Target, a DUF5689 domain-containing protein: MKKFFILPIGMLFFLYSCDDKEPDAKPNIDLAAESLEFTMEKTGDFEGNVTLTGVVKNVGDAYRSNDGQQTIQLLEKPASGKSMVLVSKKFKDLDAGATLEIEHIVQSWRTSQEFPPSFILRISFDPDLYIDGNPQNDDSNAGNNSIERRGQEINELF

Starting antibody Fv, with heavy and light chains each numbered sequentially: VH: EVQLQQSGGELAKPGASVKMSCKSSGYSLAFIDVHWAKQAAGAGLEWIGYIDPFTGKTAYNAAFKGKATLAADKSSSTAYMAAAALTSEDSAVYYCARDWEYGFDYWGQGTTLTVSS VL: DVLMTQAPLTLPVSLGDQASISCRSSQALRQYYSVAALEWYLQKPGQSPALLIYKVSERASGVPDRFSGSGSGTDFTLKISRVEAEDLGVYYCFQGGTASFTFGGGTKLEIK

A model of the two together, with the target as the first chain:
Amino acid sequence: MKKFFILPIGMLFFLYSCDDKEPDAKPNIDLAAESLEFTMEKTGDFEGNVTLTGVVKNVGDAYRSNDGQQTIQLLEKPASGKSMVLVSKKFKDLDAGATLEIEHIVQSWRTSQEFPPSFILRISFDPDLYIDGNPQNDDSNAGNNSIERRGQEINELF
Amino acid sequence: EVQLQQSGGELAKPGASVKMSCKSSGYSLAFIDVHWAKQAAGAGLEWIGYIDPFTGKTAYNAAFKGKATLAADKSSSTAYMAAAALTSEDSAVYYCARDWEYGFDYWGQGTTLTVSS
Amino acid sequence: DVLMTQAPLTLPVSLGDQASISCRSSQALRQYYSVAALEWYLQKPGQSPALLIYKVSERASGVPDRFSGSGSGTDFTLKISRVEAEDLGVYYCFQGGTASFTFGGGTKLEIK
């Protein structure tokens, strides 16, 4: 392992290296729902197919876990009632600064629909996760685990 | 292993109040809604309401507004239901359950409330 | 609120029979682009309810494939292809598609 000290223009980015001893340090796990984007393929003046694209980013230390303990989800949230999963994607590991993407096509979107649903990008964790003794899968910041966007915003793409 | 352990049975007089608990283990309470249901003897299940333990937000069946109050304490992994102004019609088994995204995948064992007549 | 009506109220069967339980809602249970929030629960004698089916037709973990759910709109059905003794109890449908959630009245599956 090599040590480098470079301080370009007040940034401390990319410059750390360390001679590491193996302490029982607790990592800062922070996975974030980074963006939820809508794109449109029109099939008519007031109708089209909408691609929902969600991006999750690890904004903390490296995330390490087991299969089946976590997913990225896109959900439909109606005006009332439960939010319902449209699609989910399992993941296990996510390096610091890395992203995961999830995509779903909403077919036959119509601008005339009354009370269109909202859509949610969410990181969902198996409840067992926090007691398995693995510090590399304990997300410390639940406040950034989801993004919600209103379905009315899709009508602006027409 | 996920468990919801409910507090023991309660005997109460009319007009009293009761507070029952639902202790979660094997998962983080902060991330999963807790729902409550009532089942009177010989009767079906009746949804009371839920609490989001992270935000403290609640919603109630209109029949239980003013009767039931839901709370959660993330630090002790415990959800609570209080019921006030008890009558014999409140005698029932009360269940807590967690909402597994789409359904109640784990339930407590039930707390029996008996209100003397 | 949405009323959930089950039929029959009592369903006597012989072991090995096929069983079919109906659940009807007073209004359509649908999201615009996802499957309805419609679930089935079994309460065996002396036990807490247990989840069988979610999203109309998805079996919960550990539920045998002799259980199947179907339906849309206002009409939903739970089927058991071959009834076993462990299947006896009261079946409830449940809807989570409105602001106030609702159980059906229950169907007791029992031996003739």
């Amino acid at each position: 392992m090599k040590k480098f000290f470079i301080l370009p223009i007040g940034m401390l980015f990319f410059l750390y290296s360390c001679d590491d001893k193996e302490p029982d340090a607790k990592p800062n796990i922070d996975l974030a729902a980074e963006s939820l984007e809508f794109t449109m393929e029109k099939t008519g003046d007031f109708e089209g197919n909408v691609t929902l694209t969600g991006v999750v980013k690890n904004v903390g230390d490296a995330y390490r876990s087991n299969d089946g303990q976590q997913t990225i989800q896109l959900l439909e949230k109606p005006a009332s009632g439960k939010s319902m999963v449209l699609v989910s994607k399992k993941f296990k590991d996510l390096d610091a600064g890395a992203t995961l993407e999830i995509e779903h096509i909403v077919q036959s979107w119509r601008t005339s629909q009354e009370f269109p649903p909202s859509f949610i990008l969410r990181i969902s964790f198996d409840p067992d996760l926090y007691i398995d003794g693995n510090p590399q899968n304990d997300d410390s910041n639940a406040g950034n685990n989801s993004i919600e966007r209103r379905g009315q915003e899709i009508n602006e793409l027409f | 292993e996920v468990q919801l352990q409910q507090s023991g049975g309660e005997l109460a007089k009319p007009g009293a109040s009761v507070k029952m608990s639902c202790k979660s283990s094997g998962y983080s309470l902060a991330f999963i809604d807790v729902h409550w249901a009532k089942q009177a003897a010989g009767a079906g299940l009746e949804w009371i309401g839920y609490i989001d333990p992270f935000t403290g937000k609640t919603a109630y069946n209109a029949a239980f507004k003013g009767k039931a109050t839901l709370a959660a304490d993330k630090s002790s992994s415990t959800a609570y239901m209080a019921a006030a102004a008890l009558t014999s019609e409140d005698s029932a088994v009360y269940y807590c359950a967690r909402d597994w995204e789409y359904g109640f995948d784990y339930w407590g064992q039930g707390t029996t409330l008996t209100v003397s007549s | 609120d949405v009323l959930m009506t089950q039929a029959p109220l009592t369903l006597p069967v012989s072991l090995g029979d096929q069983a079919s339980i109906s659940c009807r809602s007073s209004q359509a249970l649908r999201q615009y682009y996802s499957v309805a929030a419609l679930e089935w629960y079994l309460q065996k004698p002396g036990q807490s309810p247990a989840l069988l089916i979610y999203k109309v037709s998805e079996r919960a973990s550990g539920v045998p494939d002799r259980f199947s759910g179907s339906g849309s709109g206002t009409d939903f059905t739970l089927k058991i292809s071959r009834v076993e003794a462990e299947d006896l109890g009261v079946y409830y449908c449940f809807q989570g598609g409105t602001a106030s959630f609702t159980f059906g009245g229950g169907t007791k599956l029992e031996i003739k």

Every structure and binding effect described here is a computational prediction, not a measurement.

Q: Is heavy R98I + light A36I a gain, a loss or neutral for binding?

A: Neutral, by prediction, so the starting design remains the incumbent. Heavy R98 only grazes target P127, as light A36 does target M84, and neither isoleucine finds a steady contact. The pose shifts, and heavy E101 trades hydrogen bonds with target Q73 and S124 for bonding to S88.

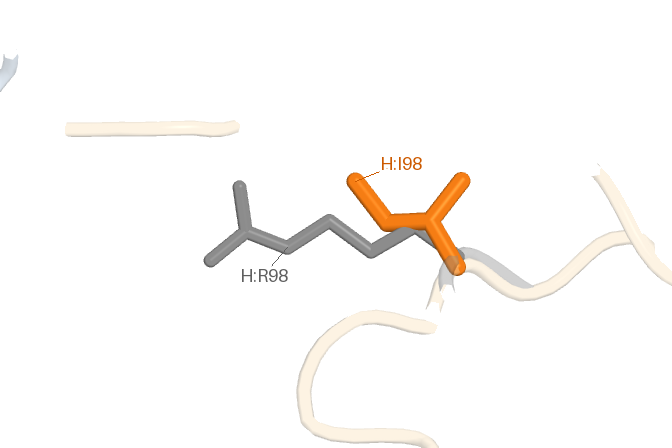
Heavy R98I, with the old side chain gray and the new one orange; target residues, blue in other close-ups, are too distant to appear. Only one of the repeated predictions is pictured each time, with dashes for its possible hydrogen bonds; the text goes by what most predictions agree on, which may be fewer bonds.

Q: What's the news for binding with light Y33K + A37L?

A: Very bad: predicted binding falls sharply. In the incumbent, light Y33 nestles against target E76, V106, W109 and P117 and hydrogen-bonds to Q113, while light A37 rests on target K82 and M84. The variant cannot be placed reliably. Lysine may suit the tyrosine's largely nonpolar niche poorly, or leucine may crowd its neighbors.

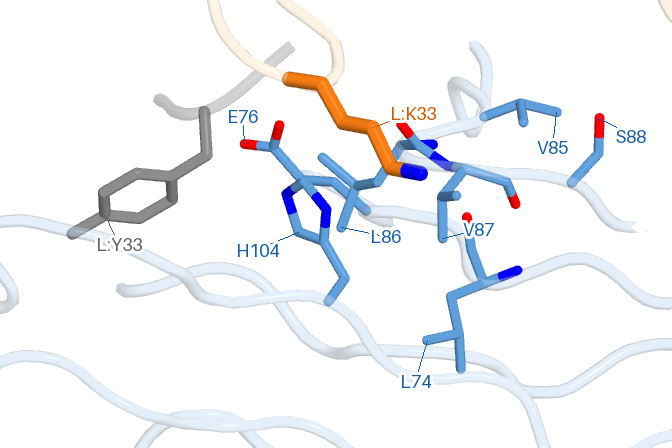
Light Y33K overlaid on the incumbent's pose, near target E76, L86 and H104.

Q: Good or bad for binding: heavy E101S + Y102D?

A: Good, by prediction, and this becomes the incumbent. Serine gives up the glutamate's hydrogen bonds to target Q73 and S124, and aspartate only brushes target V85, where tyrosine packed. Heavy F54 and W100 now settle against target G143 and S124, respectively, though heavy F31 and I32 lose some packing. Smaller CDR-H3 side chains may let their neighbors sit better.

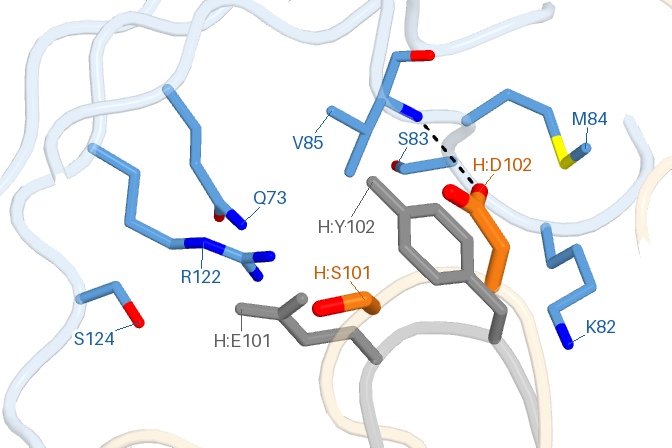
Heavy E101S + Y102D with target Q73, V85, R122 and S124.

Q: Does heavy Y27V + G103E help, hurt or do neither?

A: It hurts predicted binding badly. Valine keeps the tyrosine's contact with target P127, and heavy position 103 still only skims target K82. Other CDR-H3 residues even gain contacts, so the contacts don't explain the drop.

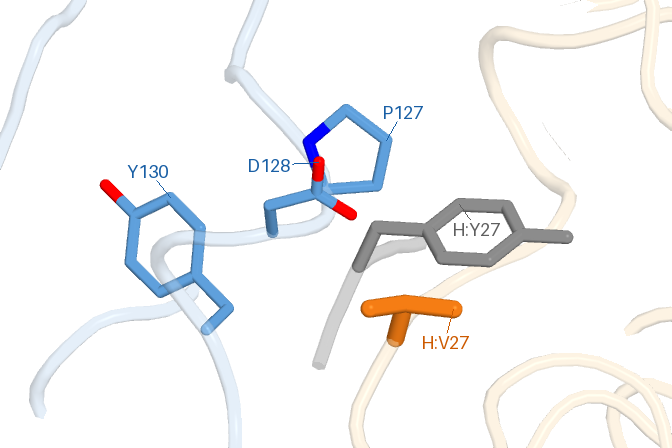
Heavy Y27V beside target P127, D128 and Y130.

Q: Gain, loss or neutral: heavy G26Y + light S34W?

A: A predicted loss. Heavy Y26 adds a backbone hydrogen bond with target I131. Light W34 reaches target V106 and Q107 but forfeits the serine's hydrogen bonds to target E76, and light Y33 loses its backbone bond there too. That loosened hold is a plausible cause, though the trial doesn't separate the mutations.

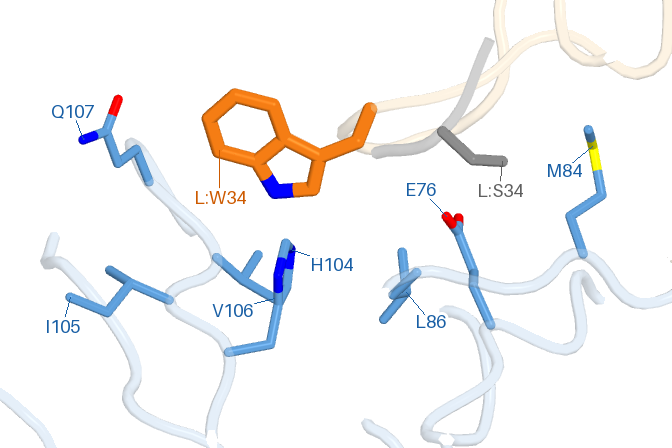
Light S34W among target E76, M84, V106 and Q107.

Q: Is heavy W100K + light S34A good or bad news?

A: Bad news: modelled binding suffers. Lysine bonds to the backbone of target F125 but loses the tryptophan's packing on target S124 and its hydrogen bonds to R122 and S124. Alanine keeps the backbone bond to target E76 but lacks the serine's bonding hydroxyl. Either mutation could be responsible.

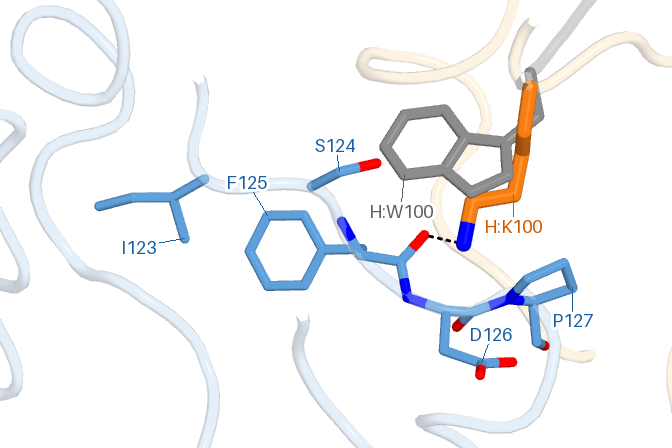
Heavy W100K alongside target S124, F125 and P127.

Q: Is light S34H + G96Y good or bad for binding?

A: Very bad, by prediction. The incumbent's light S34 hydrogen-bonds to target E76, and light G96 pairs backbone to backbone with target K82. No dependable pose emerges for the variant, so it is only an inference that these close approaches leave little room for rings.

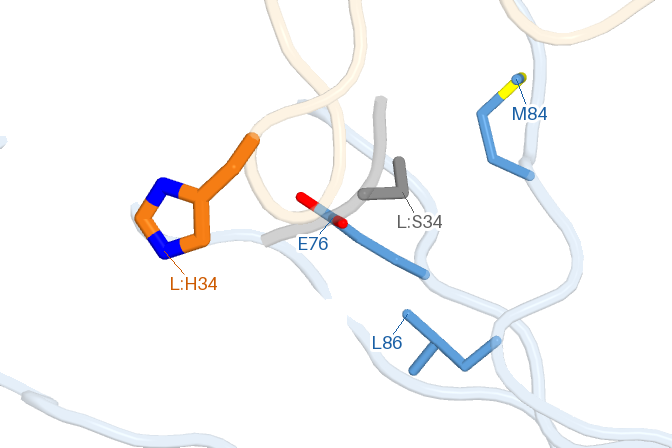
Light S34H overlaid on the incumbent's pose, with target E76, M84 and L86.

Q: How does light V35G rate: helpful, harmful or neutral?

A: Helpful to predicted binding, and it joins the incumbent. Neither valine nor glycine does more than graze target M84, but the surroundings rearrange. Light R30 meets target P78, light Y32 moves its hydrogen bond from the backbone of target F115 to that of K82, and heavy S101 bonds to target R122. Some CDR-L1 packing is lost, yet glycine's flexibility may let the loop settle more comfortably.

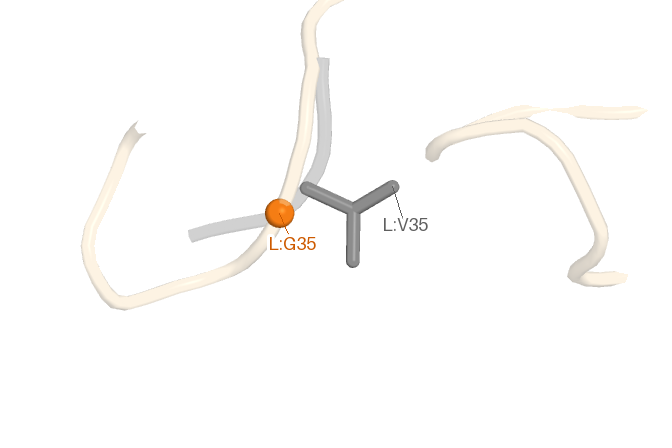
Light V35G, with no target residue near enough to draw.

Q: Would you label heavy W100F + light Y32F a gain, a loss or neutral?

A: A predicted gain, and both mutations carry forward. Heavy F100 stays against target S124 while letting go of Q73. Light F32 keeps target P78 and M84 but drops the E76 contact and the bond to the K82 backbone. Light S34 gains packing on target E76 and M84. Plain nonpolar rings may fit better, though neither mutation can be credited alone.

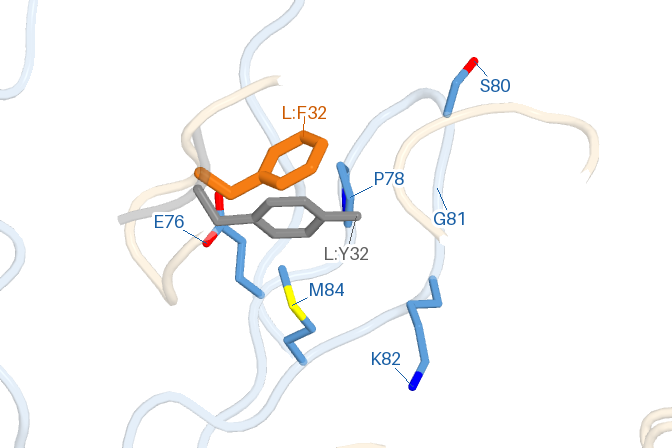
Light Y32F with target E76, P78, K82 and M84.

Q: What news does heavy F31S + light G97A bring?

A: Neutral news: computed binding is about the same, and the incumbent stays. Heavy position 31 exchanges ring packing on target F125, A142 and N145 for a backbone hydrogen bond to R122, which may compensate. Light position 97 remains at the fringe of target S80 and G81.

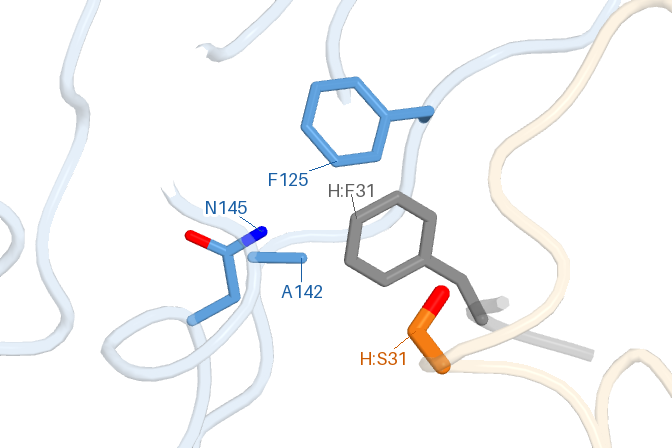
Heavy F31S near target F125, A142 and N145.

Q: Good or bad for binding: light Y33P?

A: Bad, with a large predicted drop. Proline abandons the packing on target V106, W109 and P117 and the hydrogen bonds to E76 and Q113. Neighboring light S34 also loses its backbone bond to target E76. With no aromatic ring or backbone NH, proline probably both empties the niche and disturbs the loop's backbone pairing.

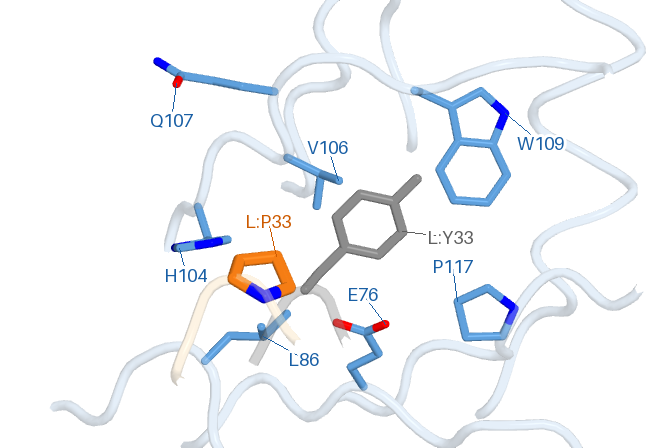
Light Y33P with target E76, V106, W109 and P117.

Q: Does heavy F54R help, hurt or do neither?

A: Neither, by prediction, so it isn't kept. The phenylalanine lies against target A142 and G143, whereas arginine merely brushes target S146. That ring packing appears dispensable.

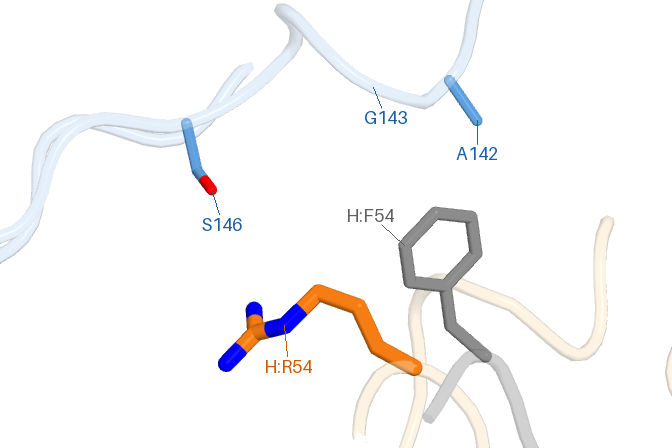
Heavy F54R near target A142, G143 and S146.

Q: Is heavy G26W a gain, a loss or neutral?

A: Neutral for predicted binding, and the incumbent holds. Glycine hardly reaches the target around D126 and Y130, while tryptophan rests on target P127. Extra contact here brings no evident benefit.

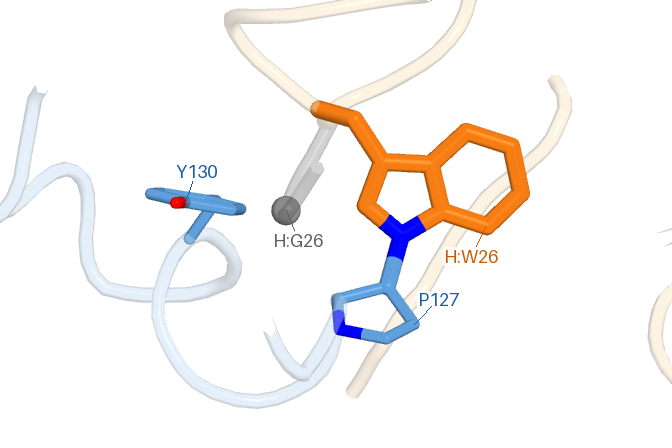
Heavy G26W beside target P127 and Y130.

Q: Is heavy S101W + G103S good or bad news?

A: Bad news: binding is predicted to weaken. Tryptophan spreads across target L75, S83 and R122 but sacrifices the serine's hydrogen bond to R122. Heavy position 103 stays marginal to target K82. Bulk at 101 or the loss of glycine at 103 could be the cost; the latter would also fit the earlier trial containing heavy G103E.

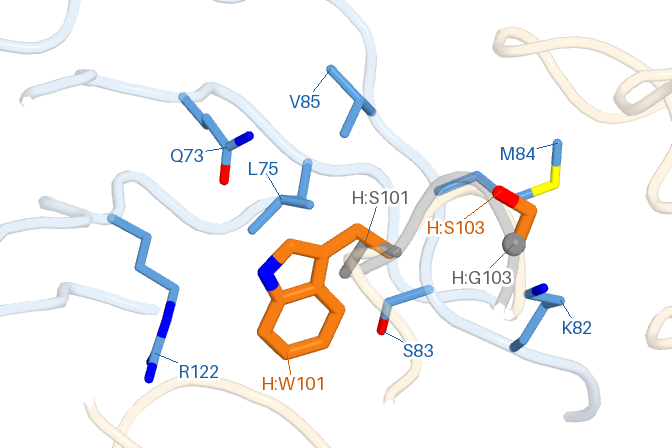
Heavy S101W + G103S with target L75, K82, S83 and R122.

Q: Is light G97A on its own good or bad for binding?

A: Neither, by prediction, and glycine stays. Both residues only skim target S80 and G81, so the added methyl seems tolerated but has little to do.

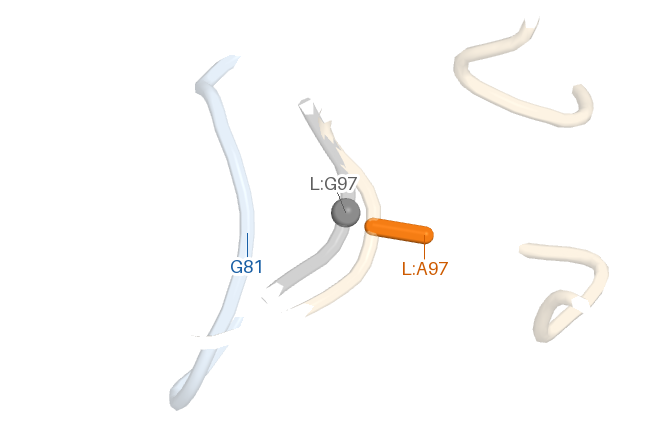
Light G97A next to target G81.

Q: How does heavy F31N + D102H rate: helpful, harmful or neutral?

A: Neutral in the model, leaving the incumbent in place. Asparagine leaves target F125, A142 and N145 to pack against R122 and, like serine earlier, bond to it through the backbone. Histidine rests on target V85 as aspartate does, suggesting that negative charge is unnecessary there.

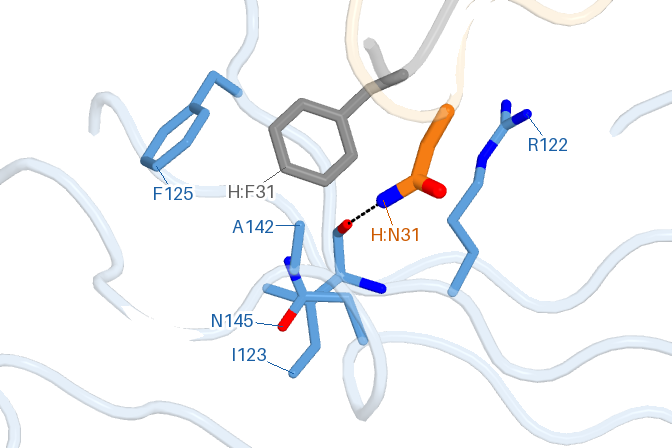
Heavy F31N with target R122, F125, A142 and N145.

The best design overall carries heavy W100F + E101S + Y102D and light Y32F + V35G, and is predicted to bind far better than the start.

Final design: VH: EVQLQQSGGELAKPGASVKMSCKSSGYSLAFIDVHWAKQAAGAGLEWIGYIDPFTGKTAYNAAFKGKATLAADKSSSTAYMAAAALTSEDSAVYYCARDFSDGFDYWGQGTTLTVSS VL: DVLMTQAPLTLPVSLGDQASISCRSSQALRQFYSGAALEWYLQKPGQSPALLIYKVSERASGVPDRFSGSGSGTDFTLKISRVEAEDLGVYYCFQGGTASFTFGGGTKLEIK

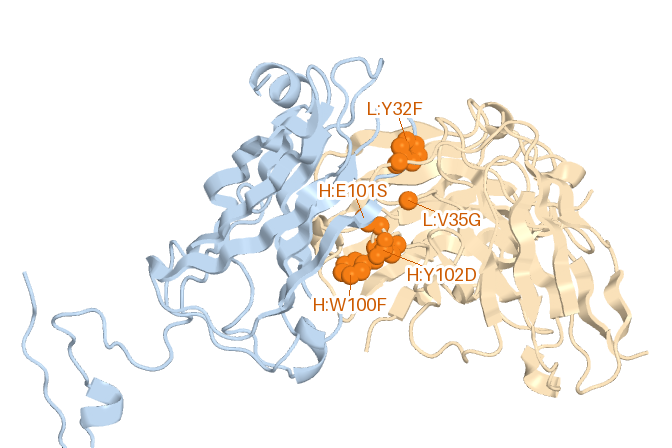
The final complex, with the target pale blue, the binder pale orange and the mutated side chains as orange spheres.

The predictions favor a binder anchored by CDR-L1. Light Y33 supplies an aromatic ring for target V106, W109 and P117 and a hydrogen bond to Q113. Small, polar light S34 joins it in holding target E76, and nonpolar light F32 covers target P78 and M84. Glycine is preferred to valine at light 35. Target K82 forms salt bridges with heavy D99 and light E39, which no trial tests, and pairs with the backbone of light G96.

In CDR-H3, the predictions favor phenylalanine at heavy 100 against target S124 and serine at heavy 101 bonded to target R122, although each arrived with a partner mutation. Heavy 31, 54 and 102 and light 97 look more permissive.

The clearest thing to avoid is proline at light 33. Paired mutations also caution against lysine there or at heavy 100, bulk at light 34, 37 or 96 or heavy 101, and replacing heavy G103. On this target, keeping the close backbone contacts appears to matter more for predicted binding than adding large side chains.